User: The target is a PKD domain-containing protein from Lysobacter: MKTSVLSALVLTGALALGHSPNAHAAASADFQGLCAWNAAHTQFSCNFDANRPASNPTRCPGSFVWKYQWDFDDGSTLLTGNPVVSHTFPNAQDRFVSLTAICWSGETATRLRHVCTQFGTLGCLKVNGTWN

The starting antibody Fv, numbered sequentially along each chain, is: VH: EVQLQQSGVELVRAGSSVKMSCKASGYTFTDYLDNWVKQRPGQGLEWIGYNDPGDGTTAYNEKFKGKTTLTVDKSSSTAYMQLRSLTSEDSAVYFCARWIPPFLSENSYYWGQGTTLTVSS VL: DIQMTQIPSSLSASLGDRVSISCRASQDIEYSLNWYQQKPDGTIKLLIYFANKLYSGVPSRFSGSGSGTDYSLTISNLEQEDIATYFCQQMDGSSWTFGGGTKLEIK

Structure prediction before any mutation:
């Protein structure tokens, strides 16, 4: 069959290979964002980095990250081998951005982070022009 | 059924550059990582790096950064490796290898026949 | 870089023999190890992936085993077509290093 295997992965969503017959540390995903508002404060843009924080980078123990699958919670997604991506959101809504790391082994790991556009919210990624 | 056809033998002068090719047929070019591997006479194999034509991602063995540029031409299903500032240490057989995760396909690892490079002073 | 030490560098055996080739990594590679066959004409093929999984089309007389830092390839019932050089490769680190190779000859 000549159909792209990458298209099949996107259509089926996550690869639910929660077990490996070989024992190893589990895959994990994390990221930080560098997000900032436009001048009118009507929308914002982010650079997301799957290698941040350096103390807990996205990783596939016993393997390596084949692809990063991003869901920006605005109707758009991205499948890429690049751990750093840029995205502009269409409006000021809070977002629940997810990163799924897809390992060469077929193991996956997902991290979801709340991107906060309002003051006072704890534990979320701030739109303040700094990595967090 | 899948065939990786590499460009022919190269004899080049030290200090110059060379660009070798690897053409694929029989599968979707953009699914596979286009790897390159060096084998010097009487020595083992050395991974150089890959290009992912699906998203443009590259990765290089640190030893080969600055020496090597990996590119692709999607319209011709051809991967290229350029080596610059050639020395006798670059005389080797260079393999292209197209790899996709084995869990995705029964036929996931393909190797070309190799291109022999000889660098003369 | 993760160094791969492959032993022996050469091996001579008879048809029908069982032989084993060893590969040791400088750190735990968590089964992220492939075995390749390079025929005398230079052609290279994958035999085993993730330490112990048989690649499509490879005869079942080939098997892989090991964990942590120590891995092996076993060829049972050795055949004439198995004359080749065998390489291990780790794919756990940022640079996917190979072992030095084992040249197998049939006496």
């Amino acid at each position: 069959m000549k159909t792209s295997v990458l298209s099949a992965l996107v259509l089926t969503g996550a690869l639910a290979l929660g077990h490996s017959p070989n024992a190893h540390a589990a895959a994990s995903a994390d990221f930080q964002g560098l997000c900032a508002w436009n001048a009118a404060h009507t929308q914002f843009s982010c650079n997301f980095d799957a290698n941040r924080p350096a103390s807990n980078p996205t990783r596939c123990p016993g393997s390596f990250v084949w692809k990063y699958q991003w869901d920006f919670d605005d109707g758009s997604t991205l499948l890429t081998g690049n751990p750093v991506v840029s995205h502009t959101f269409p409006n000021a809504q809070d977002r629940f951005v997810s990163l799924t790391a897809i390992c060469w082994s077929g193991e996956t790991a997902t991290r979801l982070r709340h991107v906060c556009t309002q003051f006072g919210t704890l534990g979320c990624l701030k739109v303040n022009g700094t990595w967090n | 059924e899948v065939q990786l056809q590499q460009s022919g033998v190269e004899l080049v002068r030290a200090g110059s550059s060379v660009k070798m090719s690897c053409k694929a047929s029989g599968y979707t070019f953009t699914d596979y990582l286009d790897n390159w591997v060096k084998q010097r006479p009487g020595q083992g194999l050395e991974w150089i790096g890959y290009n992912d034509p699906g998203d443009g991602t590259t990765a290089y063995n640190e030893k080969f950064k600055g020496k090597t540029t990996l590119t692709v031409d999607k319209s011709s299903s051809t991967a290229y490796m350029q080596l610059r500032s050639l020395t006798s240490e670059d005389s080797a057989v260079y393999f292209c290898a197209r790899w996709i995760p084995p869990f995705l396909s029964e036929n996931s690892y393909y190797w070309g026949q190799g291109t022999t490079l000889t660098v003369s002073s | 870089d993760i160094q791969m030490t492959q032993i022996p560098s050469s091996l001579s055996a008879s048809l029908g023999d069982r032989v084993s080739i060893s590969c040791r990594a400088s750190q735990d590679i968590e089964y992220s190890l492939n075995w390749y066959q390079q025929k005398p004409d230079g052609t290279i093929k994958l035999l085993i992936y993730f330490a112990n999984k048989l690649y499509s089309g490879v005869p079942s007389r080939f098997s892989g085993s090991g964990s942590g830092t120590d891995y092996s390839l076993t060829i049972s019932n050795l055949e004439q077509e198995d004359i080749a050089t065998y390489f291990c490769q780790q794919m756990d680190g940022s640079s996917w290093t190979f072992g030095g190779g084992t040249k197998l000859e049939i006496k």

Advisor: Every structure and outcome here is a computed prediction, with no binding measured.

User: Heavy-chain Asp55 salt-bridges target Lys67 and contacts Thr80 and Gly81. Light-chain Ser32 grazes target Gly62 and Ser63, and light-chain Trp96 rests on target Phe64. With heavy-chain D55I and light-chain S32L and W96R, does the binder hold on any differently?

Advisor: Yes, it is predicted to lose much of its hold. No reliable pose emerges, but removing both a charge pair and an aromatic contact is a plausible cause.

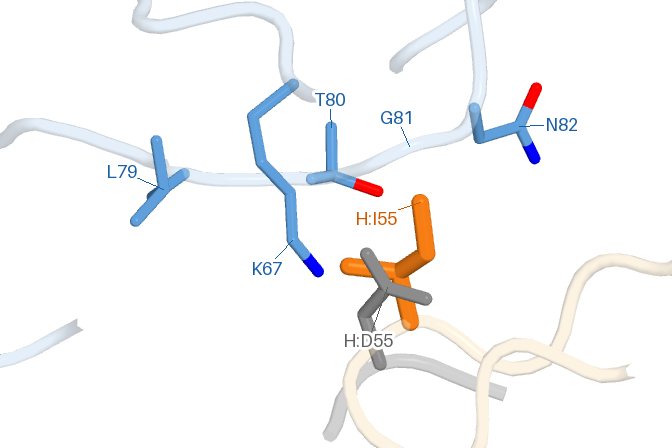
Heavy-chain D55I is overlaid on the earlier pose, old side chain gray and new orange, with target Lys67, Thr80 and Gly81 in blue. In every panel, a dashed line is a polar contact in that particular model; the discussion ignores those that don't recur across predictions.

User: Heavy-chain Asp31 hydrogen-bonds to target Ser4 and Val5, heavy-chain Phe103 covers target Trp104 through Gly106, and light-chain Glu30 touches target His24 and Gly62. Should we expect improvement from heavy-chain D31N and F103L with light-chain E30F?

Advisor: No, expect a steep decline, with no dependable pose. Leucine may cover the target's tryptophan less well than a flat ring, though any of the swaps could contribute.

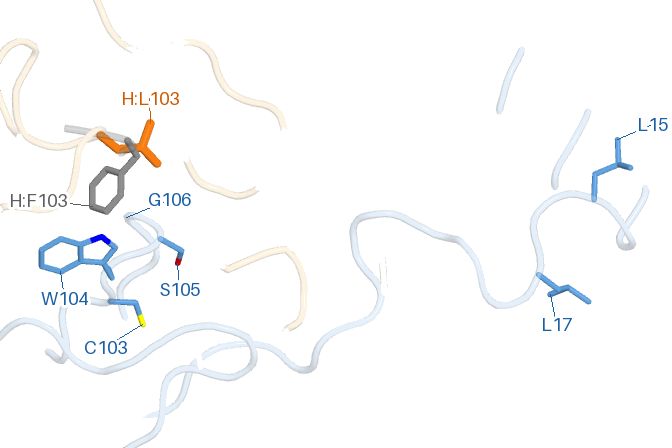
Heavy-chain F103L is shown with target Trp104, Ser105 and Gly106.

User: Heavy-chain Thr28 brushes target Lys2, while heavy-chain Leu33 and Pro102 press against target Trp104. Is it correct that a design with heavy-chain T28P, L33F and P102I outperforms the working design?

Advisor: No, it is predicted to underperform badly. Its placement is uncertain, but the larger side chains may crowd target Trp104.

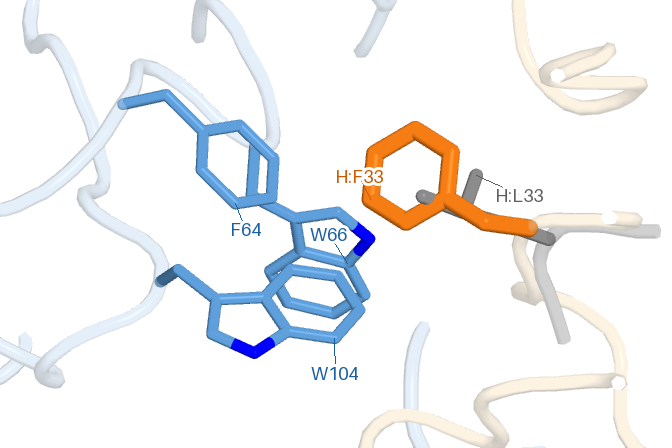
Heavy-chain L33F is overlaid on the earlier pose beside target Phe64, Trp66 and Trp104.

User: Heavy-chain Pro101 nestles against target Trp66 and Trp104. How would P101T change the interaction?

Advisor: It would weaken it greatly in the prediction, leaving no clear pose. Proline probably both stiffens CDR-H3 and fits against the tryptophan rings, jobs that suit the more flexible, polar threonine poorly.

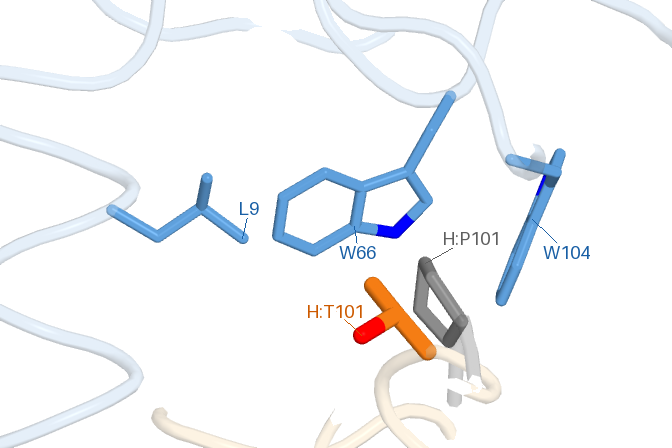
Heavy-chain P101T is shown with target Leu9, Trp66 and Trp104.

User: Heavy-chain Trp99 lies against target Trp104, and heavy-chain Ile100 against target Val5. I'm thinking about W99Y with I100G. Worth it?

Advisor: Probably not; binding is predicted to fall. Both new residues only skim target Trp104, and the binder shifts, with heavy-chain Asp31 replacing Asp52 as the salt-bridge partner of target Lys67. Less nonpolar bulk and a looser loop may be responsible.

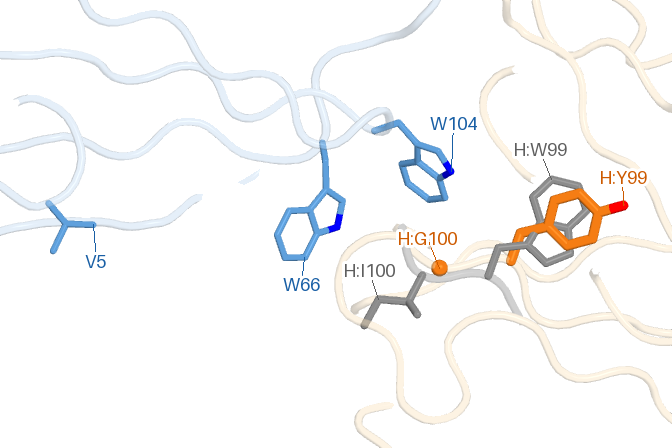
Heavy-chain I100G and W99Y are shown with target Val5, Trp66 and Trp104.

User: In the same loop, heavy-chain Leu104 touches target Val5, Leu9 and Trp66. Should I expect heavy-chain W99V, I100W and L104W to leave binding intact, or change it?

Advisor: Expect a large change for the worse, without a trustworthy pose. Removing one big ring and adding two elsewhere probably spoils the fit of CDR-H3.

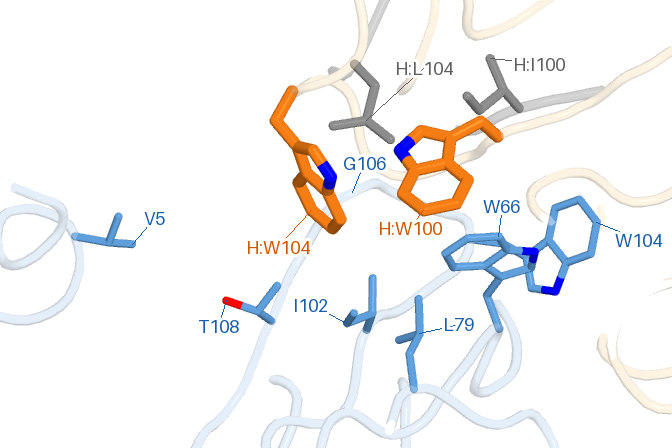
Heavy-chain L104W and I100W are shown with target Val5, Trp66 and Trp104.

User: Heavy-chain Thr57 contacts target Gly81 and Asn82. Light-chain Phe50 leans on target Trp104 and Ser105, and light-chain Asn52 hydrogen-bonds to target Asn22. With heavy-chain T57N and light-chain F50L and N52R, is the hold any different?

Advisor: Yes, the modelled hold weakens. Heavy-chain Asn57 still reaches the same loop, but light-chain Leu50 keeps only target Ser105, and light-chain Arg52 hardly reaches target Asn22. The lost ring contact and hydrogen bonding may explain it.

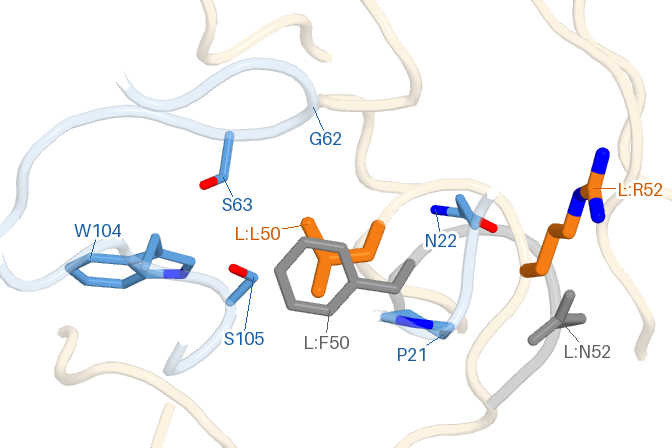
Light-chain F50L and N52R are shown with target Asn22, Trp104 and Ser105.

User: Heavy-chain Gly54 has no lasting contact, and heavy-chain Thr57 hydrogen-bonds to the backbone of target Asn82. If we introduce G54S and T57Y, should the binder improve?

Advisor: Yes, improvement is expected, and this becomes the working design. Heavy-chain Ser54 hydrogen-bonds to target Lys67, while heavy-chain Tyr57 spreads over target Gly81, Asn82 and Pro83. Together these seem to outweigh the loss of heavy-chain Asp55's salt bridge.

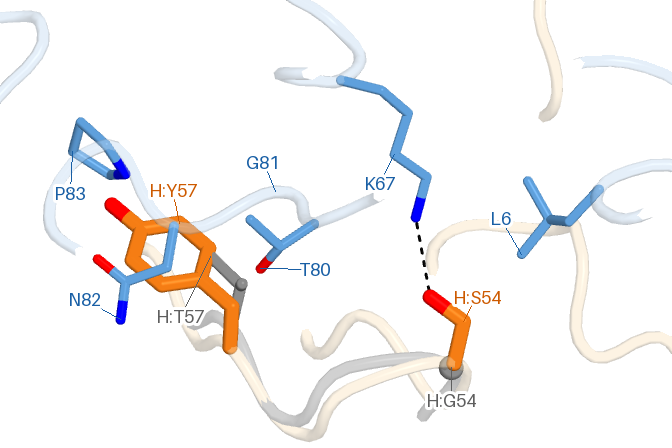
Heavy-chain T57Y and G54S are shown with target Lys67, Gly81, Asn82 and Pro83.

User: Heavy-chain Tyr32, in CDR-H1, makes no consistent target contact. Is it fair to say Y32H outperforms the working design?

Advisor: Yes, it is predicted to, and the swap is kept. Histidine makes no consistent contact either. Elsewhere, heavy-chain Asp31 gains target Trp66, heavy-chain Trp99 gains target Phe64, and light-chain Glu30 salt-bridges target Arg59, while some packing on target Gly62 and Trp104 disappears. The effect looks indirect, and the contacts don't reveal its cause.

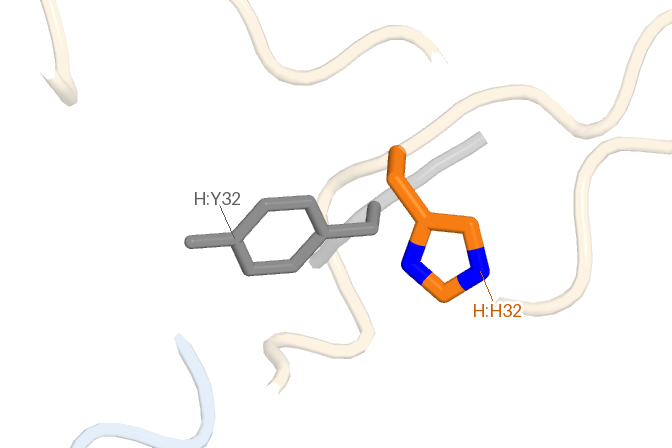
Heavy-chain Y32H is shown with no target residue near enough to draw.

User: Heavy-chain Tyr57 covers target Gly81 through Pro83, heavy-chain Phe103 reaches target Leu9 and Trp66 as well as the Trp104 loop, and light-chain Glu30 pairs with target Arg59. How would heavy-chain Y57T and F103L with light-chain E30F change the interaction?

Advisor: It would weaken sharply in the prediction, with no settled pose. Losing two aromatic surfaces and a salt bridge could explain that.

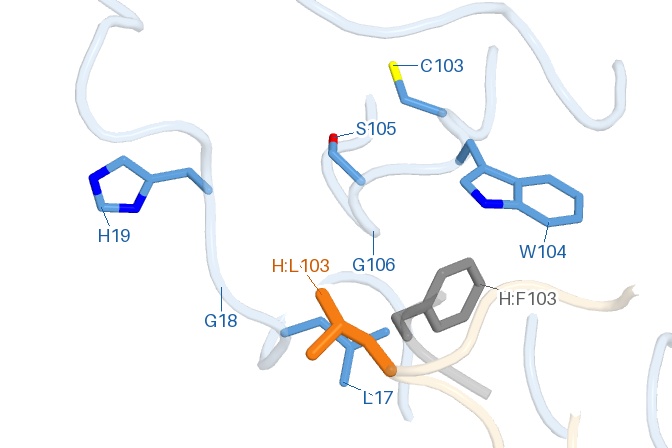
Heavy-chain F103L is shown with target Cys103, Trp104, Ser105 and Gly106.

User: Light-chain Glu30 contacts target Arg59, Pro61 and Gly62, light-chain Tyr31 touches target Asn22 and His24, and light-chain Phe50 meets target Asn22, Ser63, Trp104 and Ser105. Are E30Y, Y31S and F50S worth it?

Advisor: Probably, yes. A gain is predicted, and all three join the working design. Light-chain Tyr30 lies along target Arg59 and Pro61, keeping the backbone hydrogen bond to Gly62. Light-chain Ser31 only grazes that glycine, while light-chain Ser50 hydrogen-bonds to its backbone. Heavy-chain Asp55 also regains its salt bridge to target Lys67. The small serines may let the light chain settle against the target's Gly62 loop, though no swap can be credited alone.

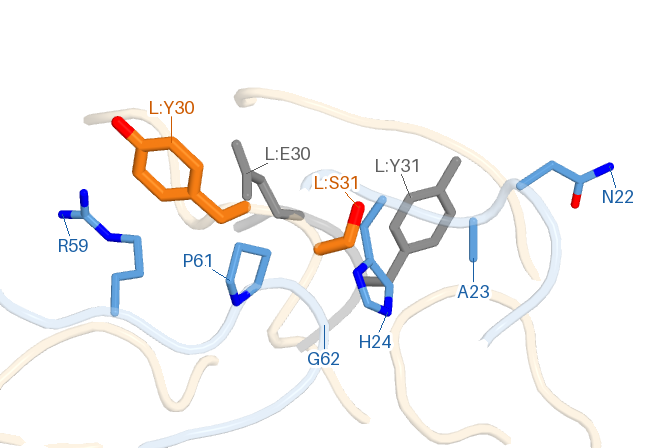
Light-chain E30Y and Y31S are shown with target Asn22, His24, Arg59, Pro61 and Gly62.

User: Heavy-chain Phe103 now spans target Val5, Trp66 and Trp104 through Gly106. Light-chain Ser50 bonds to target Gly62, and light-chain Asp92 salt-bridges target Arg59. Would heavy-chain F103L with light-chain S50F and D92N leave binding intact, or change it?

Advisor: Expect it to change, much for the worse. The binder shifts, and heavy-chain Leu103 merely brushes target Ser105. Light-chain Phe50 returns to target Trp104 and Ser105, while neutral light-chain Asn92 bonds to target Gly62's backbone. The lost ring packing and charge pairing are likely costs.

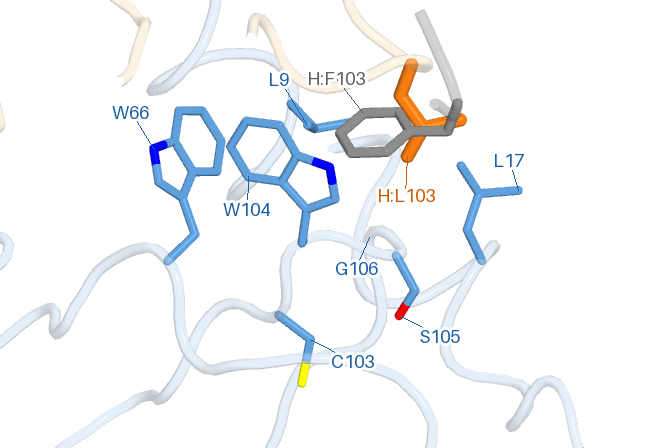
Heavy-chain F103L is shown with target Trp66, Trp104 and Ser105.

User: Light-chain Tyr30 rests on target Arg59 and Pro61. Light-chain Ser32 and Ser50 hydrogen-bond to the target backbone at Gly62, the former also at Ser63. With Y30Q, S32Y and S50D, does the binder hold on differently?

Advisor: Yes, its predicted hold is far weaker. In a shifted pose, light-chain Gln30 bonds to target Ala25, light-chain Tyr32 covers target Gly62, Ser63 and Ser105, and light-chain Asp50's backbone bonds to target Asn22. Both serines' hydrogen bonds are gone, as is some packing on target Phe64. Added bulk and charge may displace the light chain.

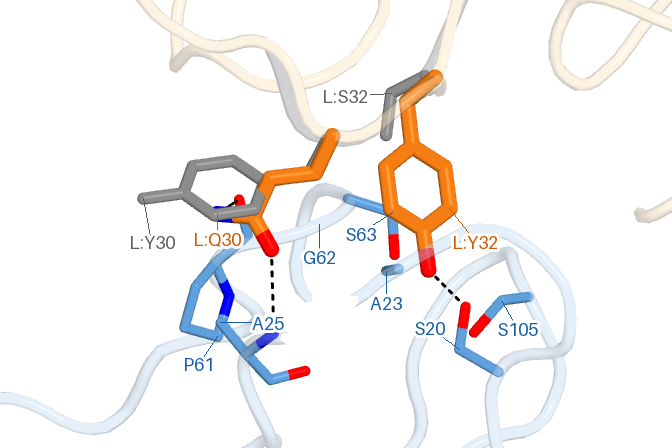
Light-chain Y30Q and S32Y are shown with target Ala25, Pro61, Gly62 and Ser63, the old binder overlaid on the new pose.

User: Heavy-chain Phe103 touches target Val5, Trp66 and the Trp104 loop. Should we expect F103Y to improve the binder?

Advisor: No, expect no meaningful change, so phenylalanine stays. Tyrosine still covers target Trp104 through Gly106, though not Val5 or Trp66, suggesting that a ring against this loop is what matters.

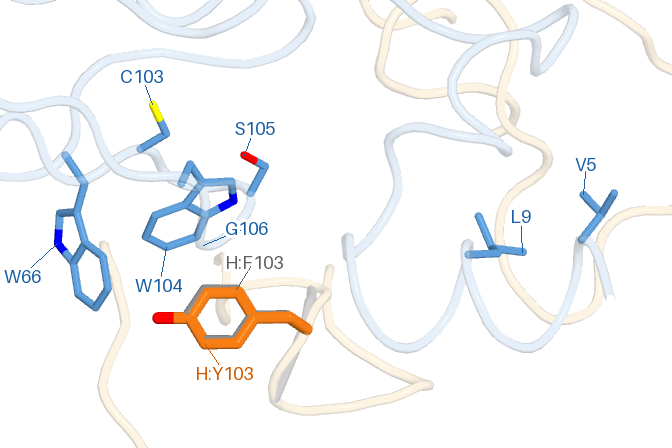
Heavy-chain F103Y is shown with target Val5, Trp66, Trp104, Ser105 and Gly106.

User: Which design is best overall, and what does this target want?

Advisor: The best carries heavy-chain Y32H, G54S and T57Y with light-chain E30Y, Y31S and F50S. Its interface is confidently modelled, and it is predicted to bind far better than the start: VH: EVQLQQSGVELVRAGSSVKMSCKASGYTFTDHLDNWVKQRPGQGLEWIGYNDPSDGYTAYNEKFKGKTTLTVDKSSSTAYMQLRSLTSEDSAVYFCARWIPPFLSENSYYWGQGTTLTVSS VL: DIQMTQIPSSLSASLGDRVSISCRASQDIYSSLNWYQQKPDGTIKLLIYSANKLYSGVPSRFSGSGSGTDYSLTISNLEQEDIATYFCQQMDGSSWTFGGGTKLEIK

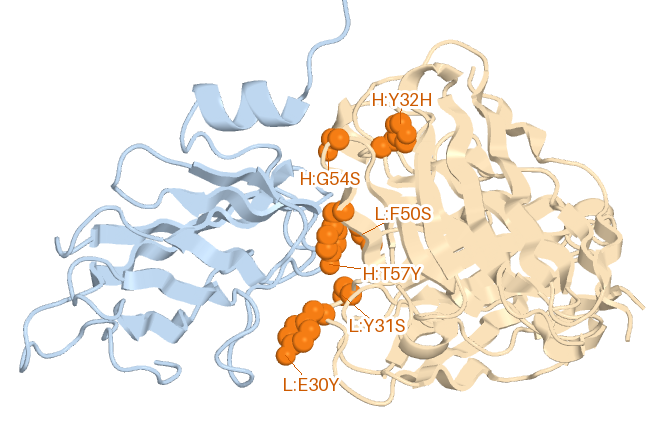
The final complex shows the target in pale blue and the binder in pale orange, with side chains changed from the start as orange spheres.

The predictions favor a nonpolar core against target Phe64, Trp66 and Trp104, built from heavy-chain Leu33, Trp99, Pro101, Pro102 and an aromatic residue at 103, plus light-chain Met91 and Trp96. The case for heavy-chain Pro101 is clearest, since it is swapped alone.

Around that core, they favor acidic and small polar side chains at heavy-chain 52, 54 and 55 for target Lys67, and heavy-chain Tyr57 over target Gly81 and Asn82. Light-chain Tyr30 and Asp92 suit target Arg59, and serines at light-chain 32 and 50 suit the backbone around target Gly62. Heavy-chain His32 appears to help indirectly.

They disfavor reshaping CDR-H3, removing the acidic partners of target Lys67 and Arg59, and crowding the target's Gly62 loop, although most of that evidence comes from combined swaps.